# Replacements in a nanobody against Wallemia ribosomal protein S6

The target is ribosomal protein S6 from Wallemia.

Target sequence: MSYDAISIIACFFQGQIKMPLYNILCVAAHYPEIAPIRELLKTTTQIINNGGGLIKNVDYWGTQTLPNKMIRHQQIYDKGDYVHMSFLASPPLLKNVNNLLKLDPRVIRWQTTKEKM

Starting nanobody, numbered sequentially rather than by an antibody scheme: QVQLVESGGGLVQAGGSLRLSCAASGFGFDLYAMGWYRQAPGKQRELVAAINFLDETLYGDSVKGRFTISRGNAKNTVYLQMNSLSVEDTAVYYCARNKSGYSLTGERSEYPYWGQGTQVTVSS

The two are predicted to dock like this:
Amino acid sequence: MSYDAISIIACFFQGQIKMPLYNILCVAAHYPEIAPIRELLKTTTQIINNGGGLIKNVDYWGTQTLPNKMIRHQQIYDKGDYVHMSFLASPPLLKNVNNLLKLDPRVIRWQTTKEKM
Amino acid sequence: QVQLVESGGGLVQAGGSLRLSCAASGFGFDLYAMGWYRQAPGKQRELVAAINFLDETLYGDSVKGRFTISRGNAKNTVYLQMNSLSVEDTAVYYCARNKSGYSLTGERSEYPYWGQGTQVTVSS
Repeated sequence: MSYDAISIIACFFQGQIKMPLYNILCVAAHYPEIAPIRELLKTTTQIINNGGGLIKNVDYWGTQTLPNKMIRHQQIYDKGDYVHMSFLASPPLLKNVNNLLKLDPRVIRWQTTKEKM
Repeated sequence: QVQLVESGGGLVQAGGSLRLSCAASGFGFDLYAMGWYRQAPGKQRELVAAINFLDETLYGDSVKGRFTISRGNAKNTVYLQMNSLSVEDTAVYYCARNKSGYSLTGERSEYPYWGQGTQVTVSS
């Protein structure tokens, strides 16, 4: 039996029954234009969708002055754009999303929580 | 402050075309789903079309194939191109902003912000 066939079946049935619901609160760098934030969200949602996840919400909470200046990727930030994402995903898919956010220079901070269901 | 201002309504002959615009301000337009609703006299508001931040779309059954929703993110504007109009399309058309960027739905509770509406009248 091919390992790929079992993996395909598991992805097909991972939907609403067995995948945890995660929330990510992301603080992104503030740009004069909104397009960089839109592209960050587009890339992130594509990773989730392609990995067999199911997006519930993508919410933009606006720009906030950070209570303490943050340093990320050798840049200093006093503002951030807050984005909340809610999605169903396997734990390995979440790891891939976290790695994406870790490496993206537009991301200052993020925090993932698992919602109990 | 969120503002949505519809324009482009008017009187049009049956079989004709009309393009509605909704100018948006006061929020990060690119990141929100937008919708068009309409309300004919004596009827409830109904979804005409919705578009999310990824340009995915949803249409009401009665307008599918005749109407096209689109967005111009550079102009903070959502559009409704209406072709092959009939008398049944006569209504006040409302622009609405979804609370979320991703959701594609006709559920009115998902749209907390609304414009004042523009009248479309189709004569035979």

Every structure and binding effect described here is predicted by computation, not measured.

## Trial 1

What is your best estimate: do the binder replacements D to S at position 30 and K to R at position 99 together strengthen, weaken or preserve binding?

Result: They strengthen it, by this prediction, and the variant becomes the incumbent, the best design so far and the basis for the next trial. In CDR1, D30 rests against target I34 and R38, forming a salt bridge with the arginine. S30 instead hydrogen-bonds to R38 through its backbone, as binder F53 now also does. In CDR3, either residue at position 99 only grazes target D59. This trial alone cannot apportion the credit.

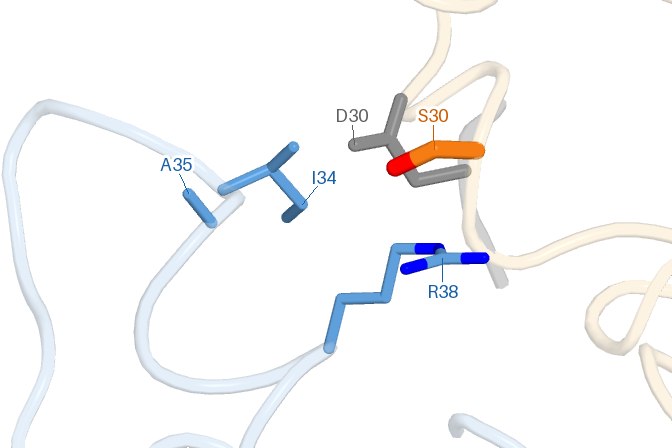
D to S at position 30, with the old side chain gray, the new one orange, and target I34, A35 and R38 blue. Dashes in these pictures mark polar contacts in a single prediction; the text counts only contacts that most of the models share.

## Trial 2

True or false: a variant with S to I at position 30 and L to G at position 31 binds about as well as the incumbent?

Result: False; it is predicted to bind far worse. I30 trades the hydrogen bond to target R38 for contact with I34. L31 nestles among target I34, I37, R38 and Y60, whereas glycine hardly reaches Y60. Binder G101 also loses its backbone hydrogen bond with target V58. Removing leucine plausibly empties a hydrophobic patch, though neither replacement is tested alone.

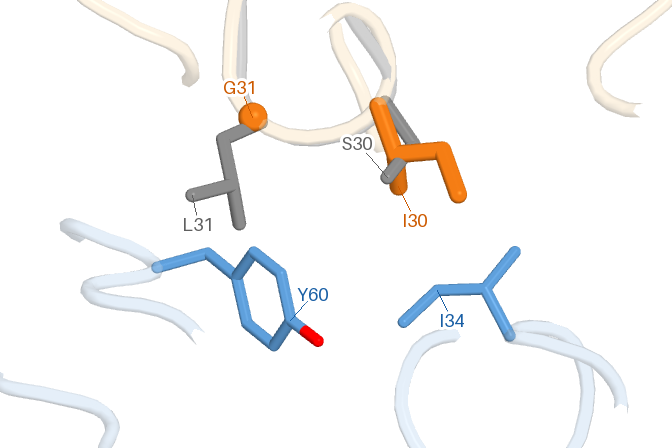
S to I at position 30 and L to G at position 31, with the old binder laid onto the new pose, near target I34 and Y60.

## Trial 3

How would you classify binding after Y to F at position 102: increased, decreased or unchanged?

Result: Decreased, in the prediction, so tyrosine stays. Either ring at this CDR3 position lies against target I55 and V58. The hydroxyl appears to matter, but the contacts do not show why.

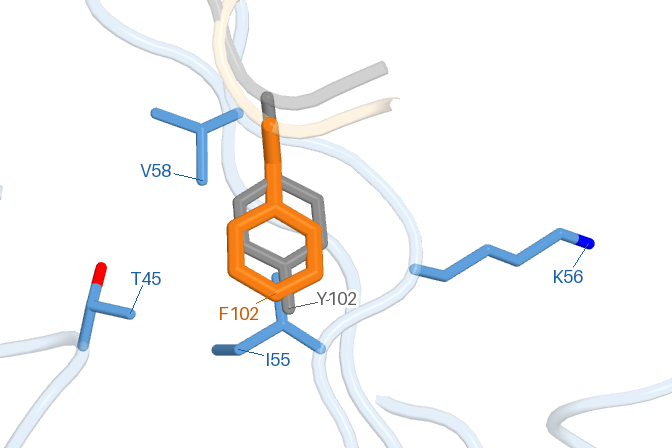
Y to F at position 102, beside target T45, I55, K56 and V58.

## Trial 4

Would you expect R to K at position 99 to destabilise the complex?

Result: No, predicted stability stays about the same, and the incumbent keeps R99. Arginine only brushes target D59, and lysine has no lasting target contact. Binder Y32 also slips away from target Y60, at no evident cost. Since restoring lysine matters little, S30 looks for now like the likelier source of the first gain.

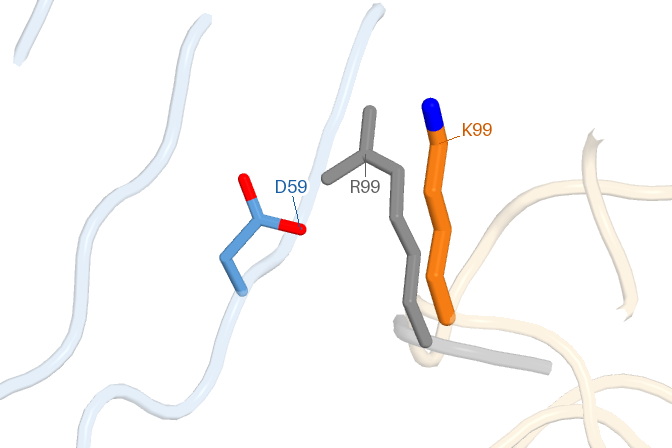
R to K at position 99, near target D59.

## Trial 5

Is a variant with F to H at position 53 likely to gain or lose affinity?

Result: It is predicted to lose a great deal. In CDR2, F53 sets its ring against target L41 and V58 while its backbone hydrogen-bonds to R38. With histidine, the binder cannot be placed reliably, so there are no new contacts to read. A smaller, more polar ring probably suits these hydrophobic neighbours poorly.

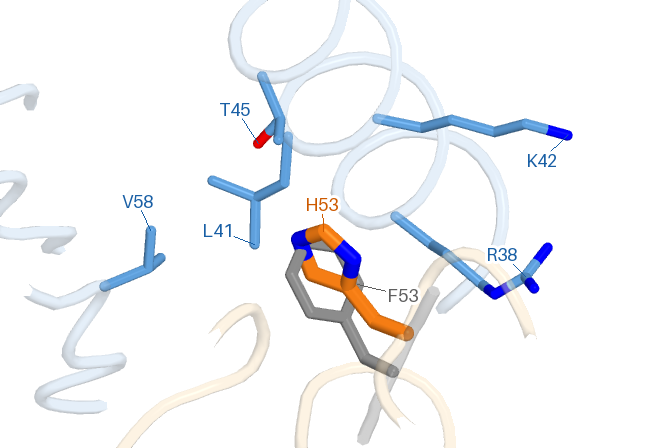
F to H at position 53, with target R38, L41, K42, T45 and V58.

## Trial 6

Is binding enhanced by F to Y at position 53 together with S to Y at position 100?

Result: No, predicted binding is greatly diminished. Y53 adds hydrogen bonds to target T45 and the L41 backbone but loses contact with V58. In CDR3, S100 only skims target N57, V58 and D59, while Y100 presses on N57 and D59. Binder Y102 also gains contact with target T45 and a hydrogen bond to N49, while binder Y32 leaves target Y60. Added contacts evidently need not improve a design.

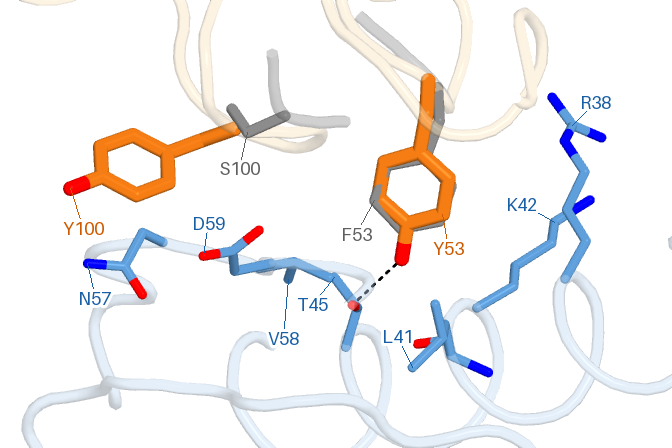
F to Y at position 53 and S to Y at position 100, among target R38, L41, K42, T45, N57, V58 and D59.

## Trial 7

By your estimate, does Y to F at position 32 strengthen, weaken or preserve binding?

Result: It strengthens predicted binding, and F32 joins the incumbent. Both rings at this CDR1 position lean on target Y60, so the contacts leave the gain unexplained. Perhaps phenylalanine avoids the cost of partly burying a hydroxyl. Notice that the same replacement has the opposite outcome at position 102.

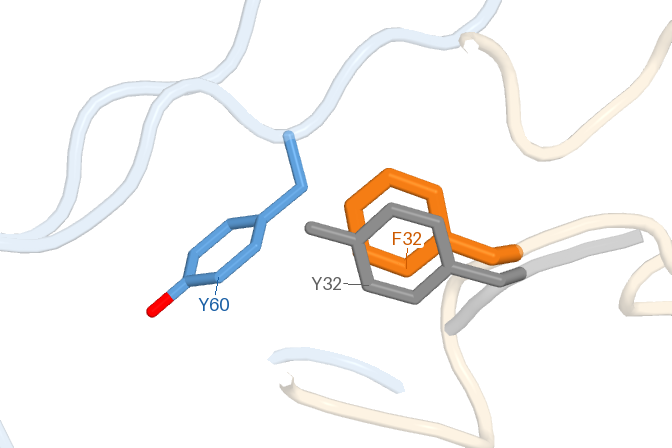
Y to F at position 32, next to target Y60.

## Trial 8

Suppose someone claims that L to W at position 31 with F to V at position 32 leaves binding about equal to the incumbent's. True or false?

Result: False; modelled binding is far worse. W31 keeps target I34 and Y60 but loses leucine's contacts with I37 and R38, and V32 falls short of Y60. Binder S30 and S100 lose their hydrogen bonds to the target, and a new salt bridge from binder D55 to target R38 does not compensate. Tryptophan may be too bulky, valine too short, or both.

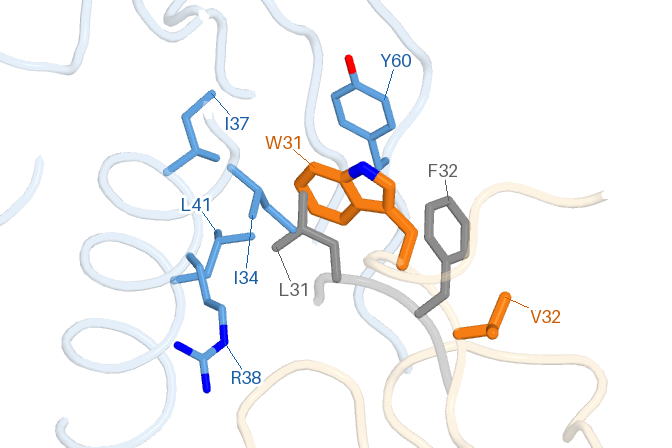
L to W at position 31 and F to V at position 32, with target I34, I37, R38, L41 and Y60.

## Trial 9

Is binding increased, decreased or unchanged by S to T at position 100?

Result: Decreased, as computed. In the current incumbent, S100 hydrogen-bonds to target D59 and the backbone of V58. Threonine touches D59 but makes neither bond, and binder L31 loses contact with target I37. The extra methyl group may keep the hydroxyl from turning toward its partners on this target strand.

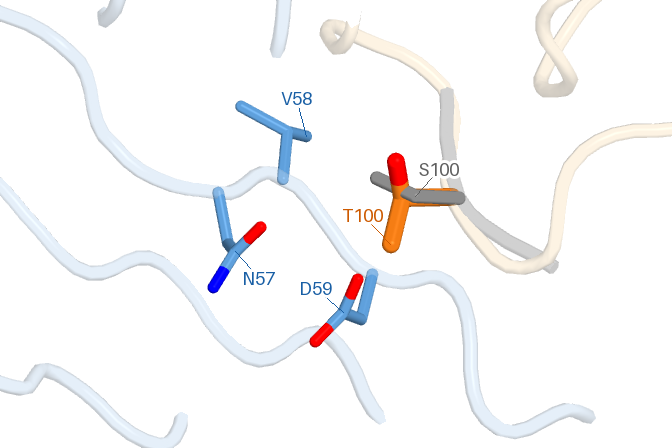
S to T at position 100, alongside target N57, V58 and D59.

## Trial 10

Would you expect F to L at position 53 plus L to I at position 54 to destabilise the complex?

Result: Yes, the complex is predicted to be much less stable. L53 retains target V58 and the backbone bond to R38 but lets go of L41. Next door, L54 touches target K42 and T45, whereas I54 reaches only K42. Binder S100 also loses its bond to target D59. Both replacements remain hydrophobic, which suggests that shape matters in CDR2.

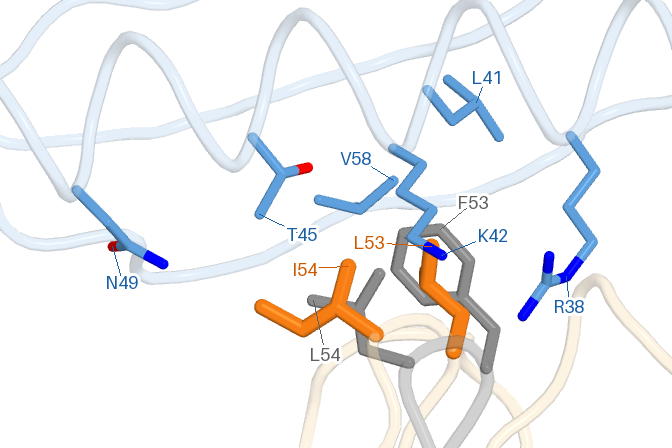
F to L at position 53 and L to I at position 54, with target R38, L41, K42, T45, N49 and V58.

## Trial 11

How do you assess S to D at position 30: is affinity likely to rise or fall?

Result: Likely neither; predicted affinity holds, and S30 stays. Aspartate regains its contact with target I34 and its salt bridge with R38, while the backbone bonds from binder positions 30 and 53 to R38 disappear. These arrangements may be worth about the same. Each replacement from trial 1 has now been reversed without clear loss, though in different backgrounds, so neither earns firm credit.

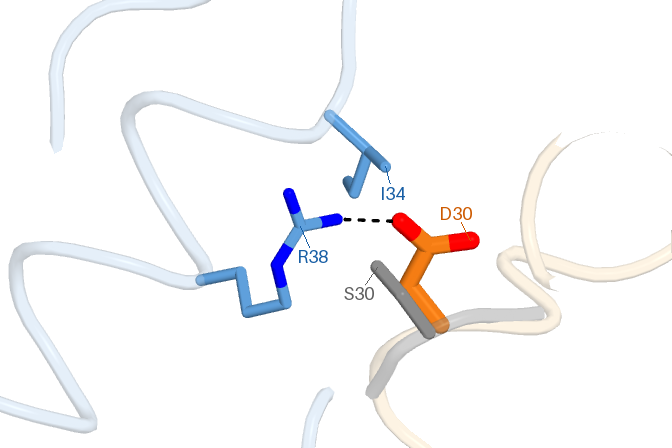
S to D at position 30, beside target I34 and R38.

## Trial 12

Is binding enhanced by F to L at position 53 on its own?

Result: No, it is sharply diminished in the prediction. Leucine keeps the backbone bond to target R38 and touches L41 and K42, but loses V58. Binder S100 again gives up its bond to target D59. Here and in trial 10, leucine reaches either L41 or V58 on the target, so the broader phenyl ring may be needed to span them.

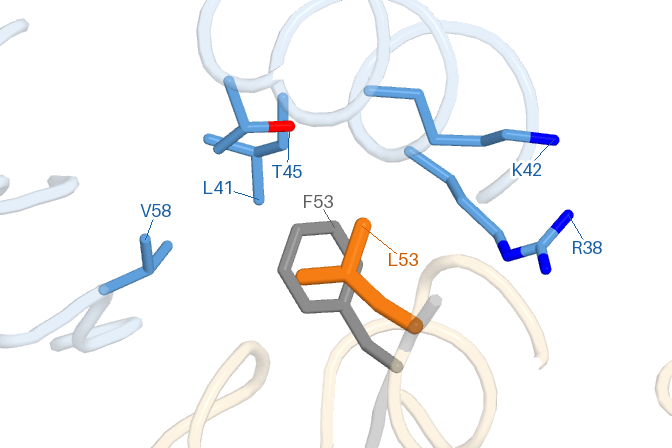
F to L at position 53, with target R38, L41, K42, T45 and V58.

## Trial 13

What would you estimate for F to Y at position 53 alone: stronger, weaker or preserved binding?

Result: Far weaker, by the computed estimate. Tyrosine keeps phenylalanine's contacts with target R38, L41 and V58 and adds hydrogen bonds to T45 and the L41 backbone. Binder L31 loses target I37, but the contacts hardly explain so large a drop. Burying the hydroxyl may cost more than its bonds repay. This replacement could by itself account for the outcome of trial 6.

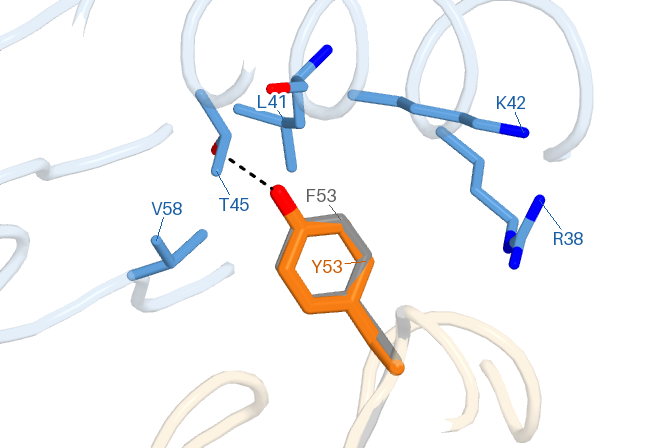
F to Y at position 53, with target R38, L41, K42, T45 and V58.

## Trial 14

True or false: with S to Q at position 30, the variant and the incumbent bind about equally?

Result: True, as modelled, so the incumbent stands. Glutamine lies against target I34 and R38 in place of serine's backbone bond to R38. As with aspartate, the position seems to tolerate different polar side chains.

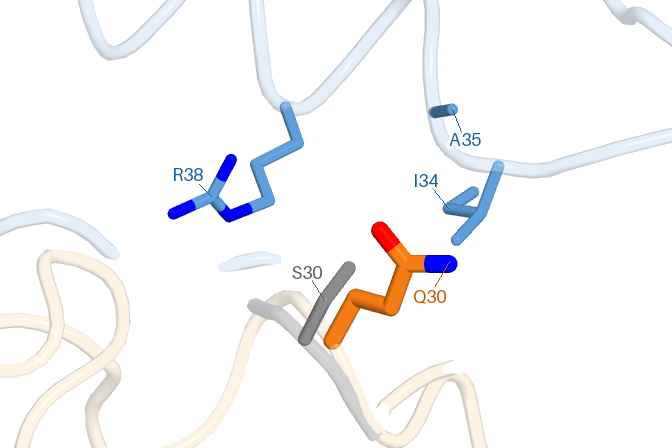
S to Q at position 30, near target I34, A35 and R38.

## Trial 15

Would you class binding after G to A at position 28 as increased, decreased or unchanged?

Result: Increased, by prediction, and A28 enters the incumbent. Glycine at this CDR1 position scarcely meets target I34, whereas alanine settles against both I34 and Y60. The gain comes even though binder S30 loses its bond to target R38 and binder L31 loses target I37. The methyl group probably fills a small hydrophobic gap and may also steady the loop.

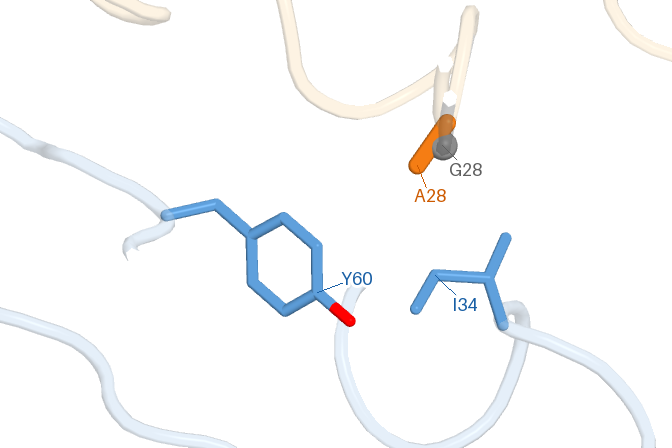
G to A at position 28, with target I34 and Y60.

## Trial 16

Do you expect A to P at position 28 to destabilise the complex?

Result: No, computed stability is about the same, and A28 is retained. Proline meets target I34 and Y60 just as alanine does. A compact nonpolar side chain seems sufficient, with no evident benefit from proline's rigidity.

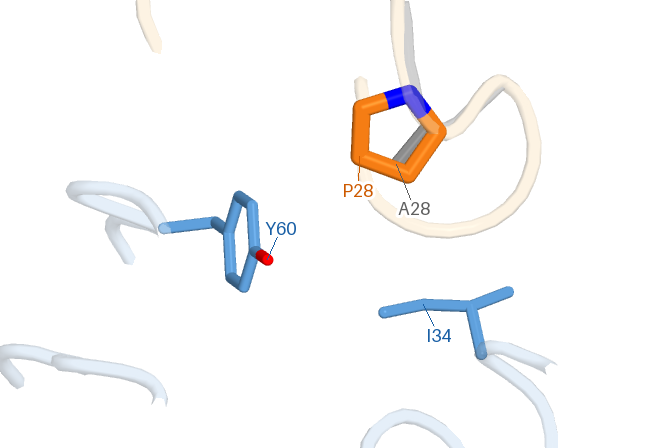
A to P at position 28, with target I34 and Y60.

## What does this target want from a binder?

The best design overall is the incumbent from trial 15, which is predicted to bind far better than the start. It carries G to A at position 28, D to S at position 30, Y to F at position 32 and K to R at position 99.

Final sequence: QVQLVESGGGLVQAGGSLRLSCAASGFAFSLFAMGWYRQAPGKQRELVAAINFLDETLYGDSVKGRFTISRGNAKNTVYLQMNSLSVEDTAVYYCARNRSGYSLTGERSEYPYWGQGTQVTVSS

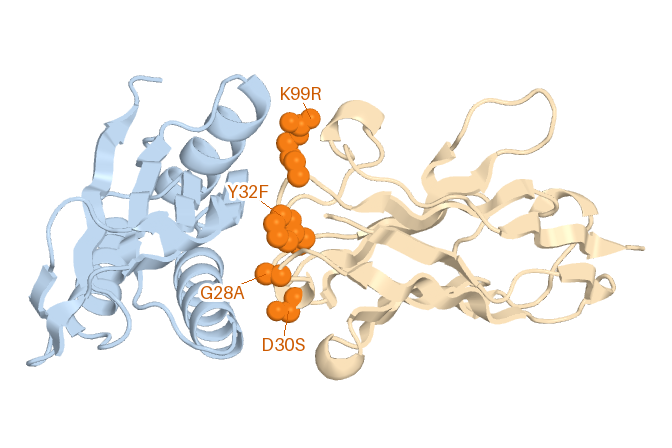
The whole final complex, with the target pale blue, the binder pale orange and the side chains that differ from the start as orange spheres.

In CDR1, the predictions favor nonpolar side chains around target I34 and Y60: alanine or proline at position 28, leucine at 31 and phenylalanine at 32. Large size changes at 31 and 32 fare badly, though they are tested only in paired replacements. Binder position 30 accepts serine, aspartate or glutamine, and a salt bridge to target R38 brings no clear advantage.

In CDR2, they strongly favor phenylalanine at position 53, spanning target L41 and K42 on the helix and V58 on the strand, with binder L54 alongside on target K42. Histidine, leucine and tyrosine at 53 each carry a large predicted penalty.

In CDR3, they favor serine over threonine at position 100, where it hydrogen-bonds to target V58 and D59, and tyrosine over phenylalanine at 102, against target I55 and V58. Between them, binder G101 pairs its backbone with target V58 and is never varied, while position 99 takes arginine or lysine. Throughout, the predictions favor a close fit of shape and polarity, and they caution against assuming that a similar side chain or an extra hydrogen bond is harmless.